Designing a minibinder against an antitoxin domain

The target is the antitoxin Xre/MbcA/ParS-like toxin-binding domain-containing protein from Gammaproteobacteria.

Target sequence, possibly one domain of the protein: MSDDKQQQALTDITRAVMNLLENWKLDNSTMHEILAMPKEVRPRNFAHFRAGKAVFPNDPNVLRRSQYLLRIADALRTAYPMNPKMSGRWIHQPQRRFGGRTPISMILDQGETGLVTVLSELDCTFAWDCTGSRAVSAAK

Starting binder sequence: SSPEEELERLFDELIEAAKRGDRRAMRRTIRRIERFIARNYGEEASLFFWLFAYNVMEDLRRGRYERFRDEFRSFFDMLRDQ

Structure prediction before any mutation:
Amino acid sequence: MSDDKQQQALTDITRAVMNLLENWKLDNSTMHEILAMPKEVRPRNFAHFRAGKAVFPNDPNVLRRSQYLLRIADALRTAYPMNPKMSGRWIHQPQRRFGGRTPISMILDQGETGLVTVLSELDCTFAWDCTGSRAVSAAK
Amino acid sequence: SSPEEELERLFDELIEAAKRGDRRAMRRTIRRIERFIARNYGEEASLFFWLFAYNVMEDLRRGRYERFRDEFRSFFDMLRDQ
């Protein structure tokens, strides 16, 4: 991929992911942790990402976290079409399948594994892709 | 059939699921599309597919099916140029 195409991709990723994280009403410190941002990125840098004045680093962990976040956002929008308020509420609500923990706390505690688990539970909870095994085992 | 033809069939399937309000079929078909893209165009293309989906699925949800088809074709042209 050319440098110009890579820079445009980072711009588009940053815009989309900042939009979805804002919909979830997360503070900058939480966003930083969820994205596995390198230490050089400070929580205050998120104002620049939000304003379109900077892009996410080209970091494999940040991009992989971004991909899972985009997948979760798509699943929530399919579950709650035309209702972003309900999708934002779900990510903060205690879930019985998580032992009373919230999807956000799962993601903060378990990182990428937490993202995979949340995505699998969305697919299983809404009966979109239950393959006959528990969503917890699919997340492994 | 060609990868283009199979991807077109999958996108037609997605549109038909949306027309009948079948969210389960929509989600299943989106995942099949992503897996097909990853297999045929690589894992980087999967990220771009989810970025595409985040940006354009609203057109599908609002019933703007021809606009959605145009957006898909633009995305697919970008994949082939890789």

Every structure here is a computed model of target and binder, and every binding outcome is a prediction, not a measurement.

1. The first design is L47N/M57S, written from here on as L47->N/M57->S. In the binder's third helix, L47 rests against target I13 and Q67, while M57 only grazes target D74. Would you classify binding, relative to the starting design, as increased, decreased or unchanged? Prediction: Greatly decreased. The model cannot place this binder with confidence. Losing leucine's nonpolar surface is a plausible cause, but the two changes cannot be separated. The starting design stays.

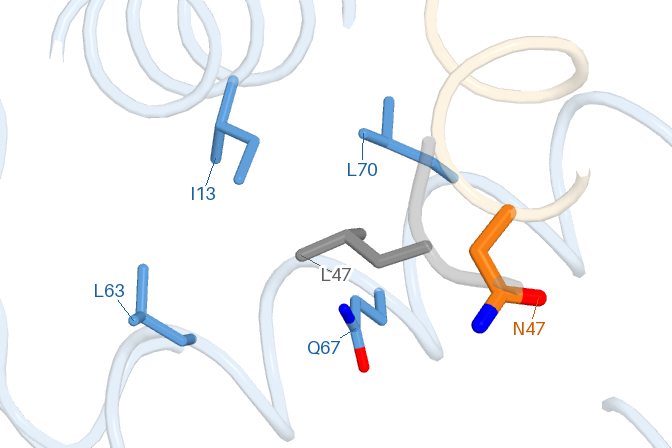
Binder change L47->N near target I13, L63, Q67 and L70, with the old side chain gray, the new one orange and target residues blue, as in all the close-ups. Dashes in these pictures mark polar contacts in a single prediction; the description keeps to bonds found in a majority of the models.

2. Binder R31, in the second helix, forms salt bridges with target D123 and D129. Should R31->N be considered a gain-of-binding variant? Prediction: Yes, it gains binding. N31 gives up the salt bridges and hydrogen-bonds to target D123. A short, neutral side chain may fit here more easily than a long, flexible arginine, whose salt bridges must compete with water. This becomes the best design so far, and R31->N is carried forward.

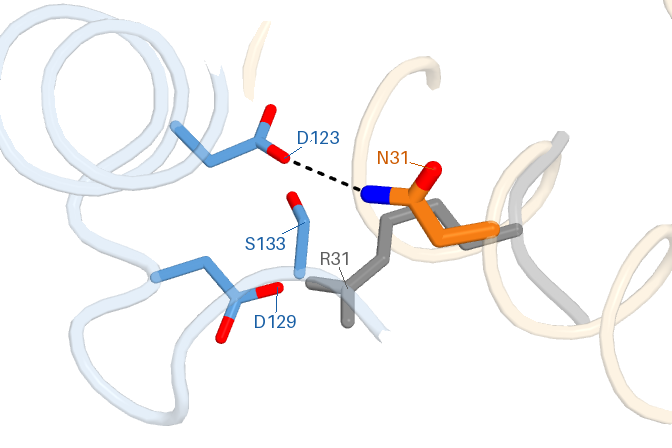
R31->N with target D123, D129 and S133.

3. Now take E13->Q/Y54->R. Binder E13, in the first helix, has no lasting target contact. Binder Y54, in the third, nestles among target A16, N19, L20, L70, A73 and R77, with hydrogen bonds to N19, R77 and the L20 backbone. Is it true, as a colleague thinks, that this binds more poorly than the best design so far? Prediction: Yes, much more poorly. No reliable complex emerges. The contacts cast suspicion on Y54->R, although this pair alone cannot establish that.

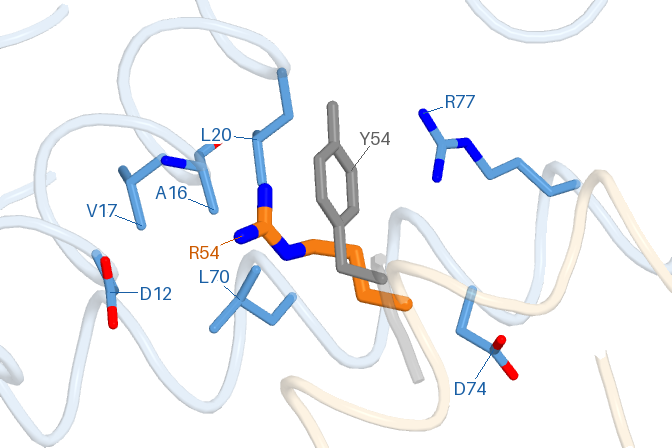
Y54->R, superimposed on the earlier design's pose, with target A16, L20, L70 and R77.

4. Is there any binding benefit from Y54->R alone, which replaces the same closely packed tyrosine and leaves binder E13 intact? Prediction: None, it is a severe liability. Again the binder finds no convincing placement, so this change is sufficient for the loss. Arginine probably cannot fill a largely nonpolar site as an aromatic ring does, and it brings positive charge near target R77.

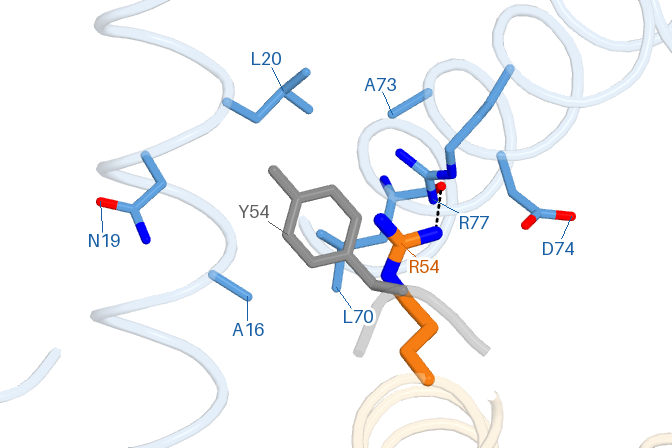
Y54->R with target A16, N19, L20, L70, A73 and R77.

5. Next is M57->R/R61->W, in the third helix. Binder M57 brushes target D74, while binder R61 forms a salt bridge with that aspartate and lies against the like-charged target R77. Can you tell me whether this design loses or gains affinity? Prediction: It loses a great deal. The modeled arrangement is too uncertain to read. The lost salt bridge, tryptophan's bulk or the new charge at position 57 could each contribute.

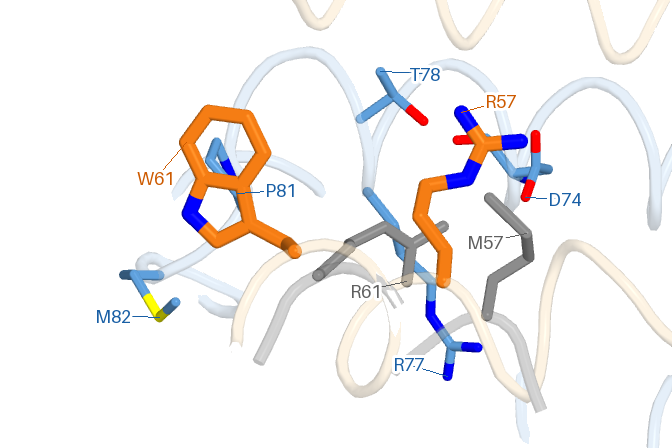
M57->R/R61->W, overlaid on the earlier design's pose, with target D74, R77 and M82.

6. R61->D/M78->F reverses the charge of that same binder arginine beside target D74 and R77, and replaces a fourth-helix methionine that has no regular target contact. Is binding increased, decreased or unchanged? Prediction: Increased. Binder D61 forms a salt bridge with target R77 and touches target M82. R77 now lies against binder M57 and lets go of binder Y54, while F78 stays out of the interface. Turning repulsion into attraction is the likely explanation, though an effect of F78 on the binder's fold cannot be excluded. Both changes join R31->N in the best design so far.

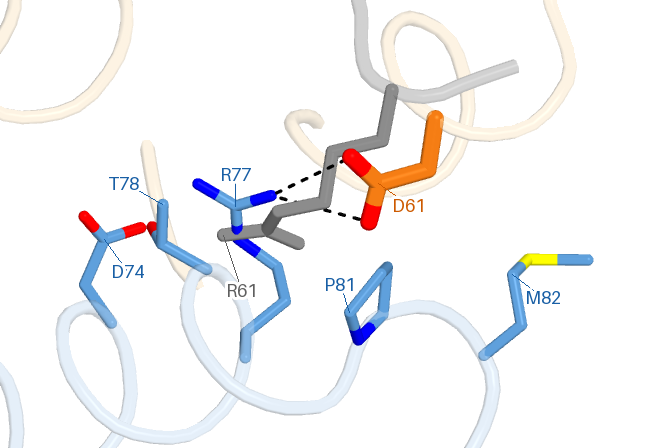
R61->D with target D74, R77 and M82.

7. In this new background, binder Y54 still sits among target A16, N19, L20, L70 and A73, hydrogen-bonding to N19 and the L20 backbone. Should Y54->R now count as a gain-of-binding variant? Prediction: No, it loses binding heavily. The model offers no trustworthy complex. The tyrosine's value therefore seems to extend well beyond its former contact with target R77.

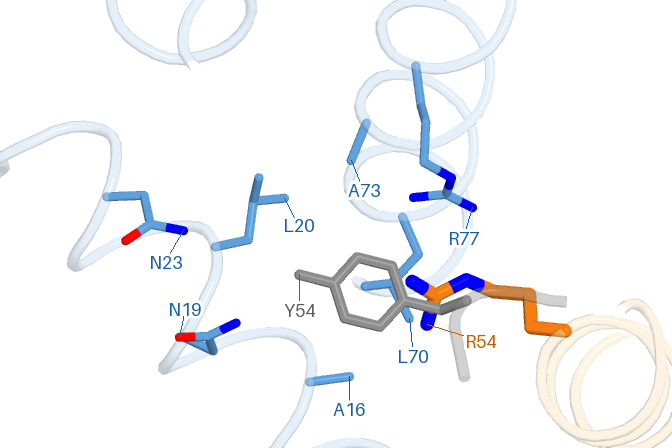
Y54->R with target A16, N19, L20, N23, L70 and A73.

8. Y41->L/Y54->E puts an acid into that same site and also replaces binder Y41, a second-helix residue without a stable target contact. Would you agree with a colleague who expects poorer binding? Prediction: Yes, far poorer. Binder E54 merely grazes target R77, and L41 makes no lasting contact. Elsewhere, binder R23, R24 and M26 pick up target A79, C124 and T78 respectively, while binder L47 loses target L63. Since designs with either charge at position 54 fare badly, the missing ring and its hydrogen bonds are the likely problem, though Y41->L may add to it.

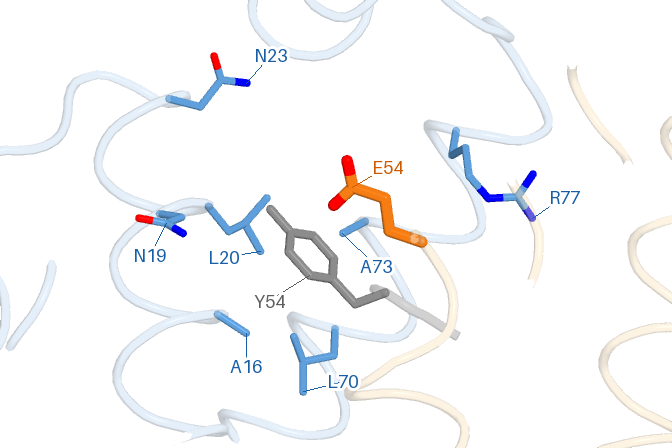
Y54->E with target A16, N19, L20, L70 and R77.

9. Along the third helix, binder L47 contacts target I13, L63 and Q67, and binder L51 contacts target D12 and I13. Any binding benefit from L47->H/L51->M? Prediction: None, the pair is a major liability. No dependable binding mode appears. The leucines probably form a nonpolar cover for target I13 that polar histidine and flexible methionine reproduce poorly, but neither change can be blamed individually.

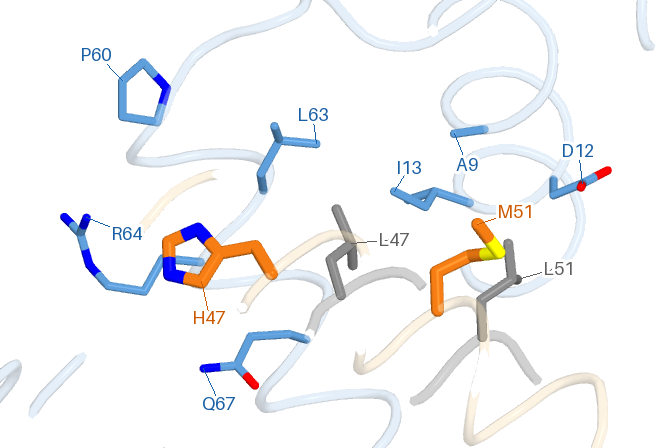
L47->H/L51->M with target D12, I13, L63 and Q67.

10. Binder R27, in the second helix, makes salt bridges with target D74 and D123 and leans on target A75 and T78. Who can tell me whether R27->A loses or gains affinity? Prediction: Neither gain nor loss. A27 touches target A127, and the salt bridges are gone. Their attraction may do little more than repay the cost of ordering arginine and stripping water from the charges. The best design so far keeps R27.

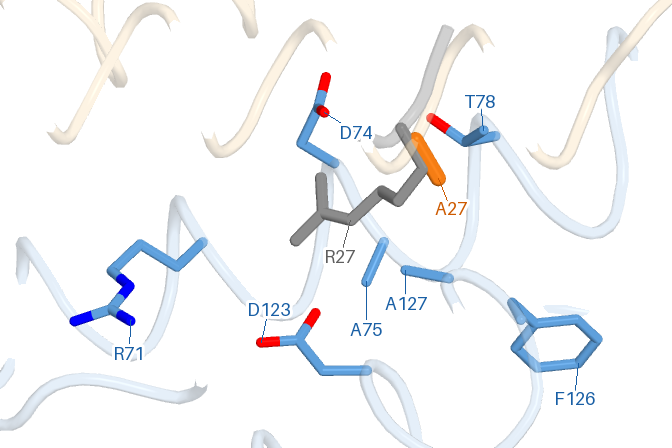
R27->A with target D74, A75, T78, D123 and A127.

11. Consider R24->V/R28->D, also in the second helix. Binder R24 only skims target F126, and binder R28 has no consistent partner on the target. Would you call binding increased, decreased or unchanged? Prediction: Essentially unchanged. V24 skims F126 in the same way, and D28 stays unengaged, which suggests that neither positive charge is essential. The pair is not carried forward.

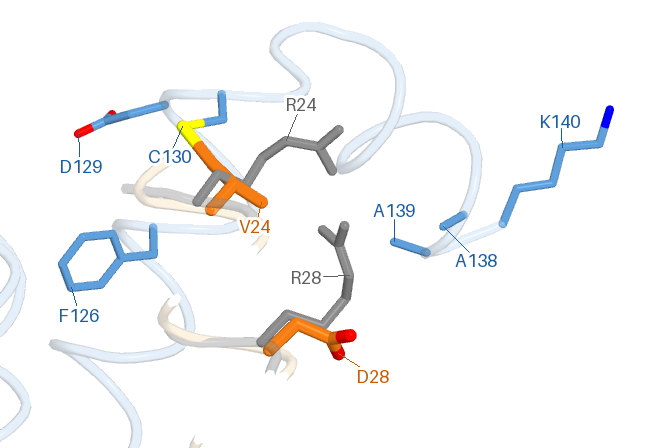
R24->V/R28->D with target F126, D129, C130 and K140.

12. Binder R24 makes that light contact with target F126, and binder M57 rests on target R77. Is R24->K/M57->W a gain-of-binding variant? Prediction: No, it loses binding. K24 lies against target F126, A127 and W128, and W57 against target R77. That arginine also gains contacts with binder R23 and Y54, but loses its salt bridge to binder D61. The bulky tryptophan may pull it away from a pairing worth more than the added contacts, although the changes are not separated here.

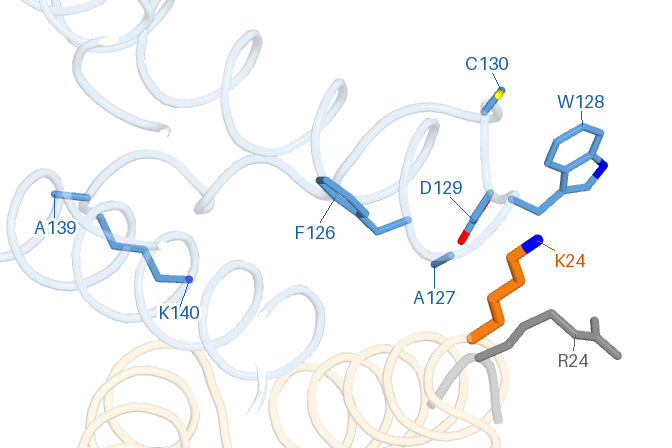
R24->K with target F126, A127 and W128.

13. In the second helix, binder N31 now only just reaches target D123, and binder E34 brushes target Q67. My colleague thinks N31->E/E34->R binds more poorly than the best design so far; what is your opinion? Prediction: It does, by a wide margin. The binder's position becomes uncertain. E31 could repel target D123 and D129, and R34 could be unwelcome near target R71, but both explanations are inferences.

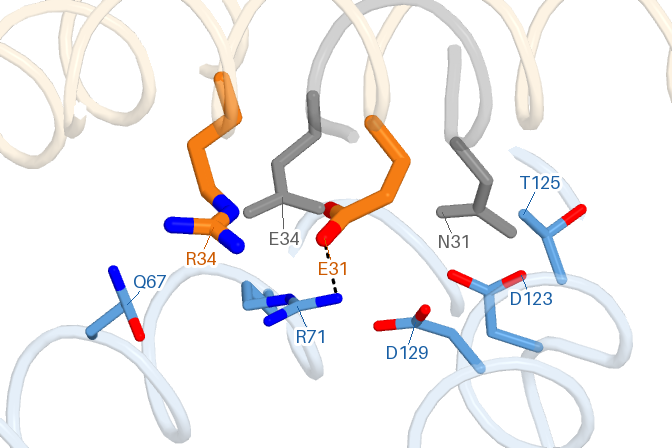
N31->E/E34->R with target Q67, R71, D123 and D129.

14. Return to binder R24 and its glancing contact with target F126. Does R24->L bring any binding benefit? Prediction: None, it is a serious liability. The model settles on no credible complex. The contacts do not explain this, especially since valine, also nonpolar, is tolerated here alongside R28->D.

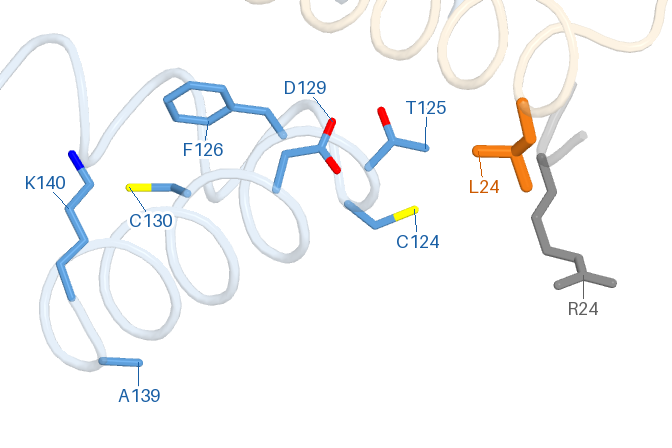
R24->L with target C124, T125, F126 and D129.

15. R28->Y/L51->K replaces binder R28, which has no persistent target contact, and binder L51, which lies on target D12 and I13. Could you tell me whether affinity is lost or gained? Prediction: Neither, it is about the same. K51 keeps the contacts with D12 and I13, and Y28 finds no partner. Lysine's long carbon chain can probably stand in for leucine, with its charge tolerated beside the target's aspartate. Neither change is kept.

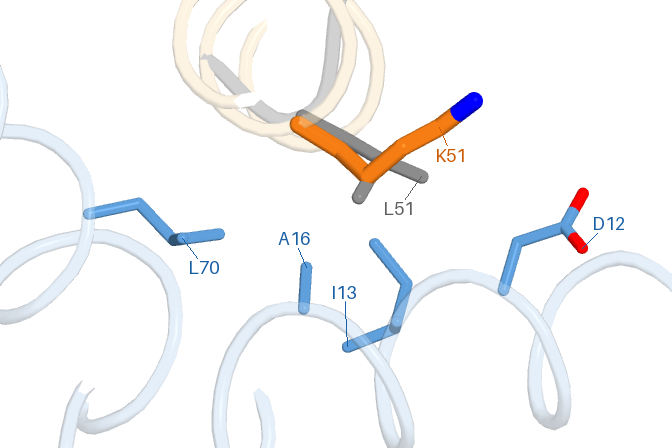
L51->K with target D12, I13, A16 and L70.

16. Binder E58 lies in the third helix without steadily touching the target. How would you classify binding after E58->V: increased, decreased or unchanged? Prediction: Sharply decreased. The complex cannot be modeled with confidence, and no direct contact accounts for that. Valine's branched side chain is a poor helix former, so it may disturb the helix that carries binder Y54 and D61.

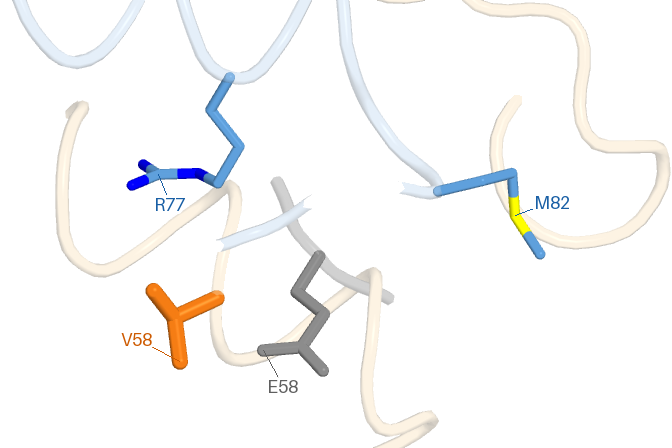
E58->V with target R77 and M82.

17. L51->N places a small amide where the binder's leucine meets target D12 and I13. Should we consider it a gain-of-binding variant? Prediction: No, it loses much of its binding. N51 keeps I13 but no longer reaches D12. New contacts from binder L47 to target S66 and from binder F48 to target I13 do not compensate. Set beside the lysine design, this suggests that position 51 needs a sufficient length of nonpolar chain, even if the tip is charged.

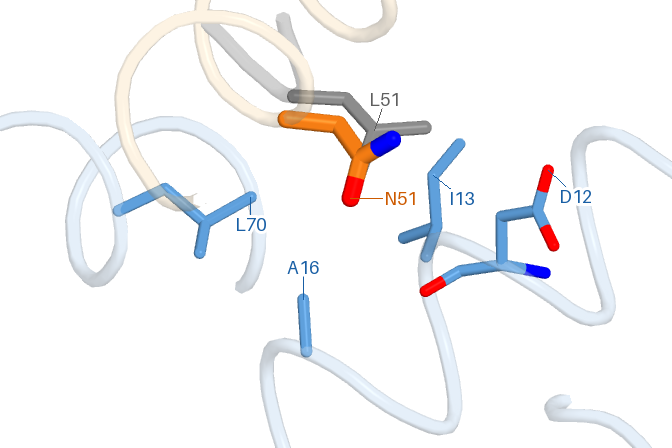
L51->N with target D12, I13, A16 and L70.

18. Binder F48, in the third helix, presses against target M1 and A9. Is it true, as a colleague supposes, that F48->D binds more poorly? Prediction: Yes, far more poorly. The binder has no well-defined place on the target. A short, charged aspartate is probably a poor substitute for a broad ring against these nonpolar residues.

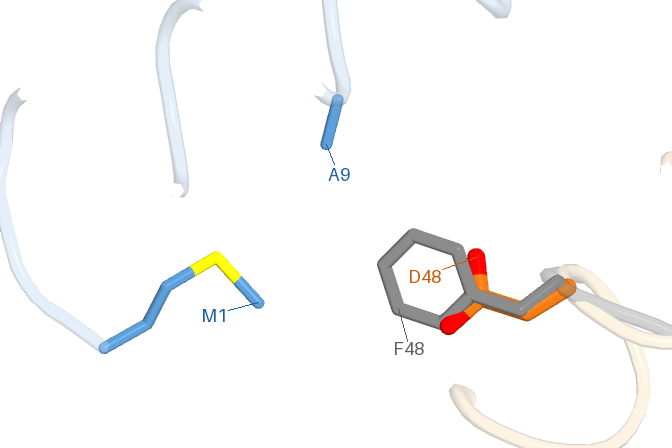
F48->D, placed on the earlier design's pose, with target M1 and A9.

19. R24->H puts a polar ring where the binder's arginine lightly touches target F126. Any binding benefit? Prediction: No benefit, no harm. H24 hydrogen-bonds to the F126 backbone and rests against target F126 and W128, while binder R28 reaches target A127. Extra contacts at this edge apparently add little, and the change is not kept.

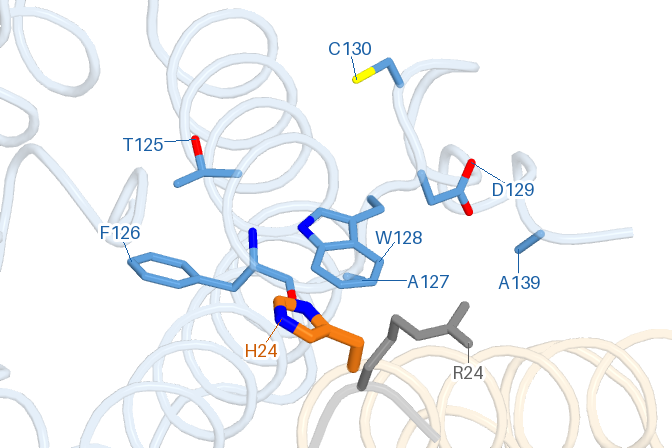
R24->H with target F126, A127 and W128.

The best design overall is design 6, which carries R31->N/R61->D/M78->F. Its interface is modeled with confidence, and it is predicted to bind far better than the starting design.

Final binder sequence: SSPEEELERLFDELIEAAKRGDRRAMRRTINRIERFIARNYGEEASLFFWLFAYNVMEDLDRGRYERFRDEFRSFFDFLRDQ

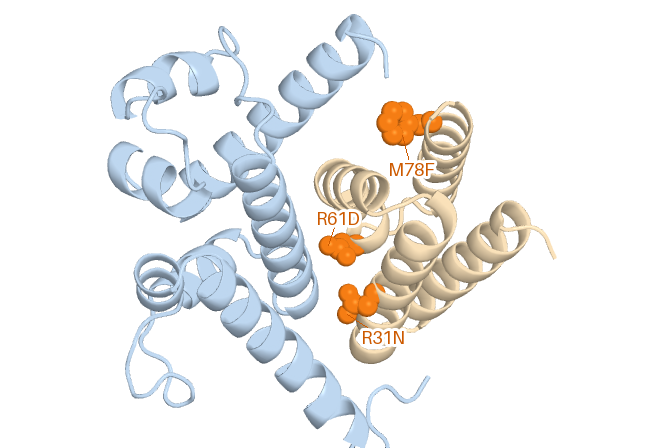
The whole final complex, with the target pale blue, the binder pale orange and the side chains that differ from the start as orange spheres.

What, then, does this target want from a binder? The predictions favor an interface carried by the binder's third helix. Position 54 is best left as tyrosine, with its ring among target A16, L20, L70 and A73 and hydrogen bonds to target N19 and the L20 backbone. They also favor a large nonpolar residue such as phenylalanine at 48, a long carbon chain at 51 and probably leucine at 47, although that position changes only in pairs.

Around this core, the predictions favor asparagine at binder position 31, near target D123, and aspartate at 61, facing target R77 with binder M57 alongside. The evidence for D61 is shared with binder F78. Binder R27 can give up its salt bridges at little predicted cost, position 28 appears permissive, and position 24 is erratic and offers no predicted gain.

The models argue against charge at binder positions 54 and 48, a short polar residue at 51, valine at 58 and leucine at 24. More tentatively, because the evidence comes from paired changes, they also disfavor polar residues at 47, tryptophan or arginine at 57, and glutamate at 31 combined with arginine at 34.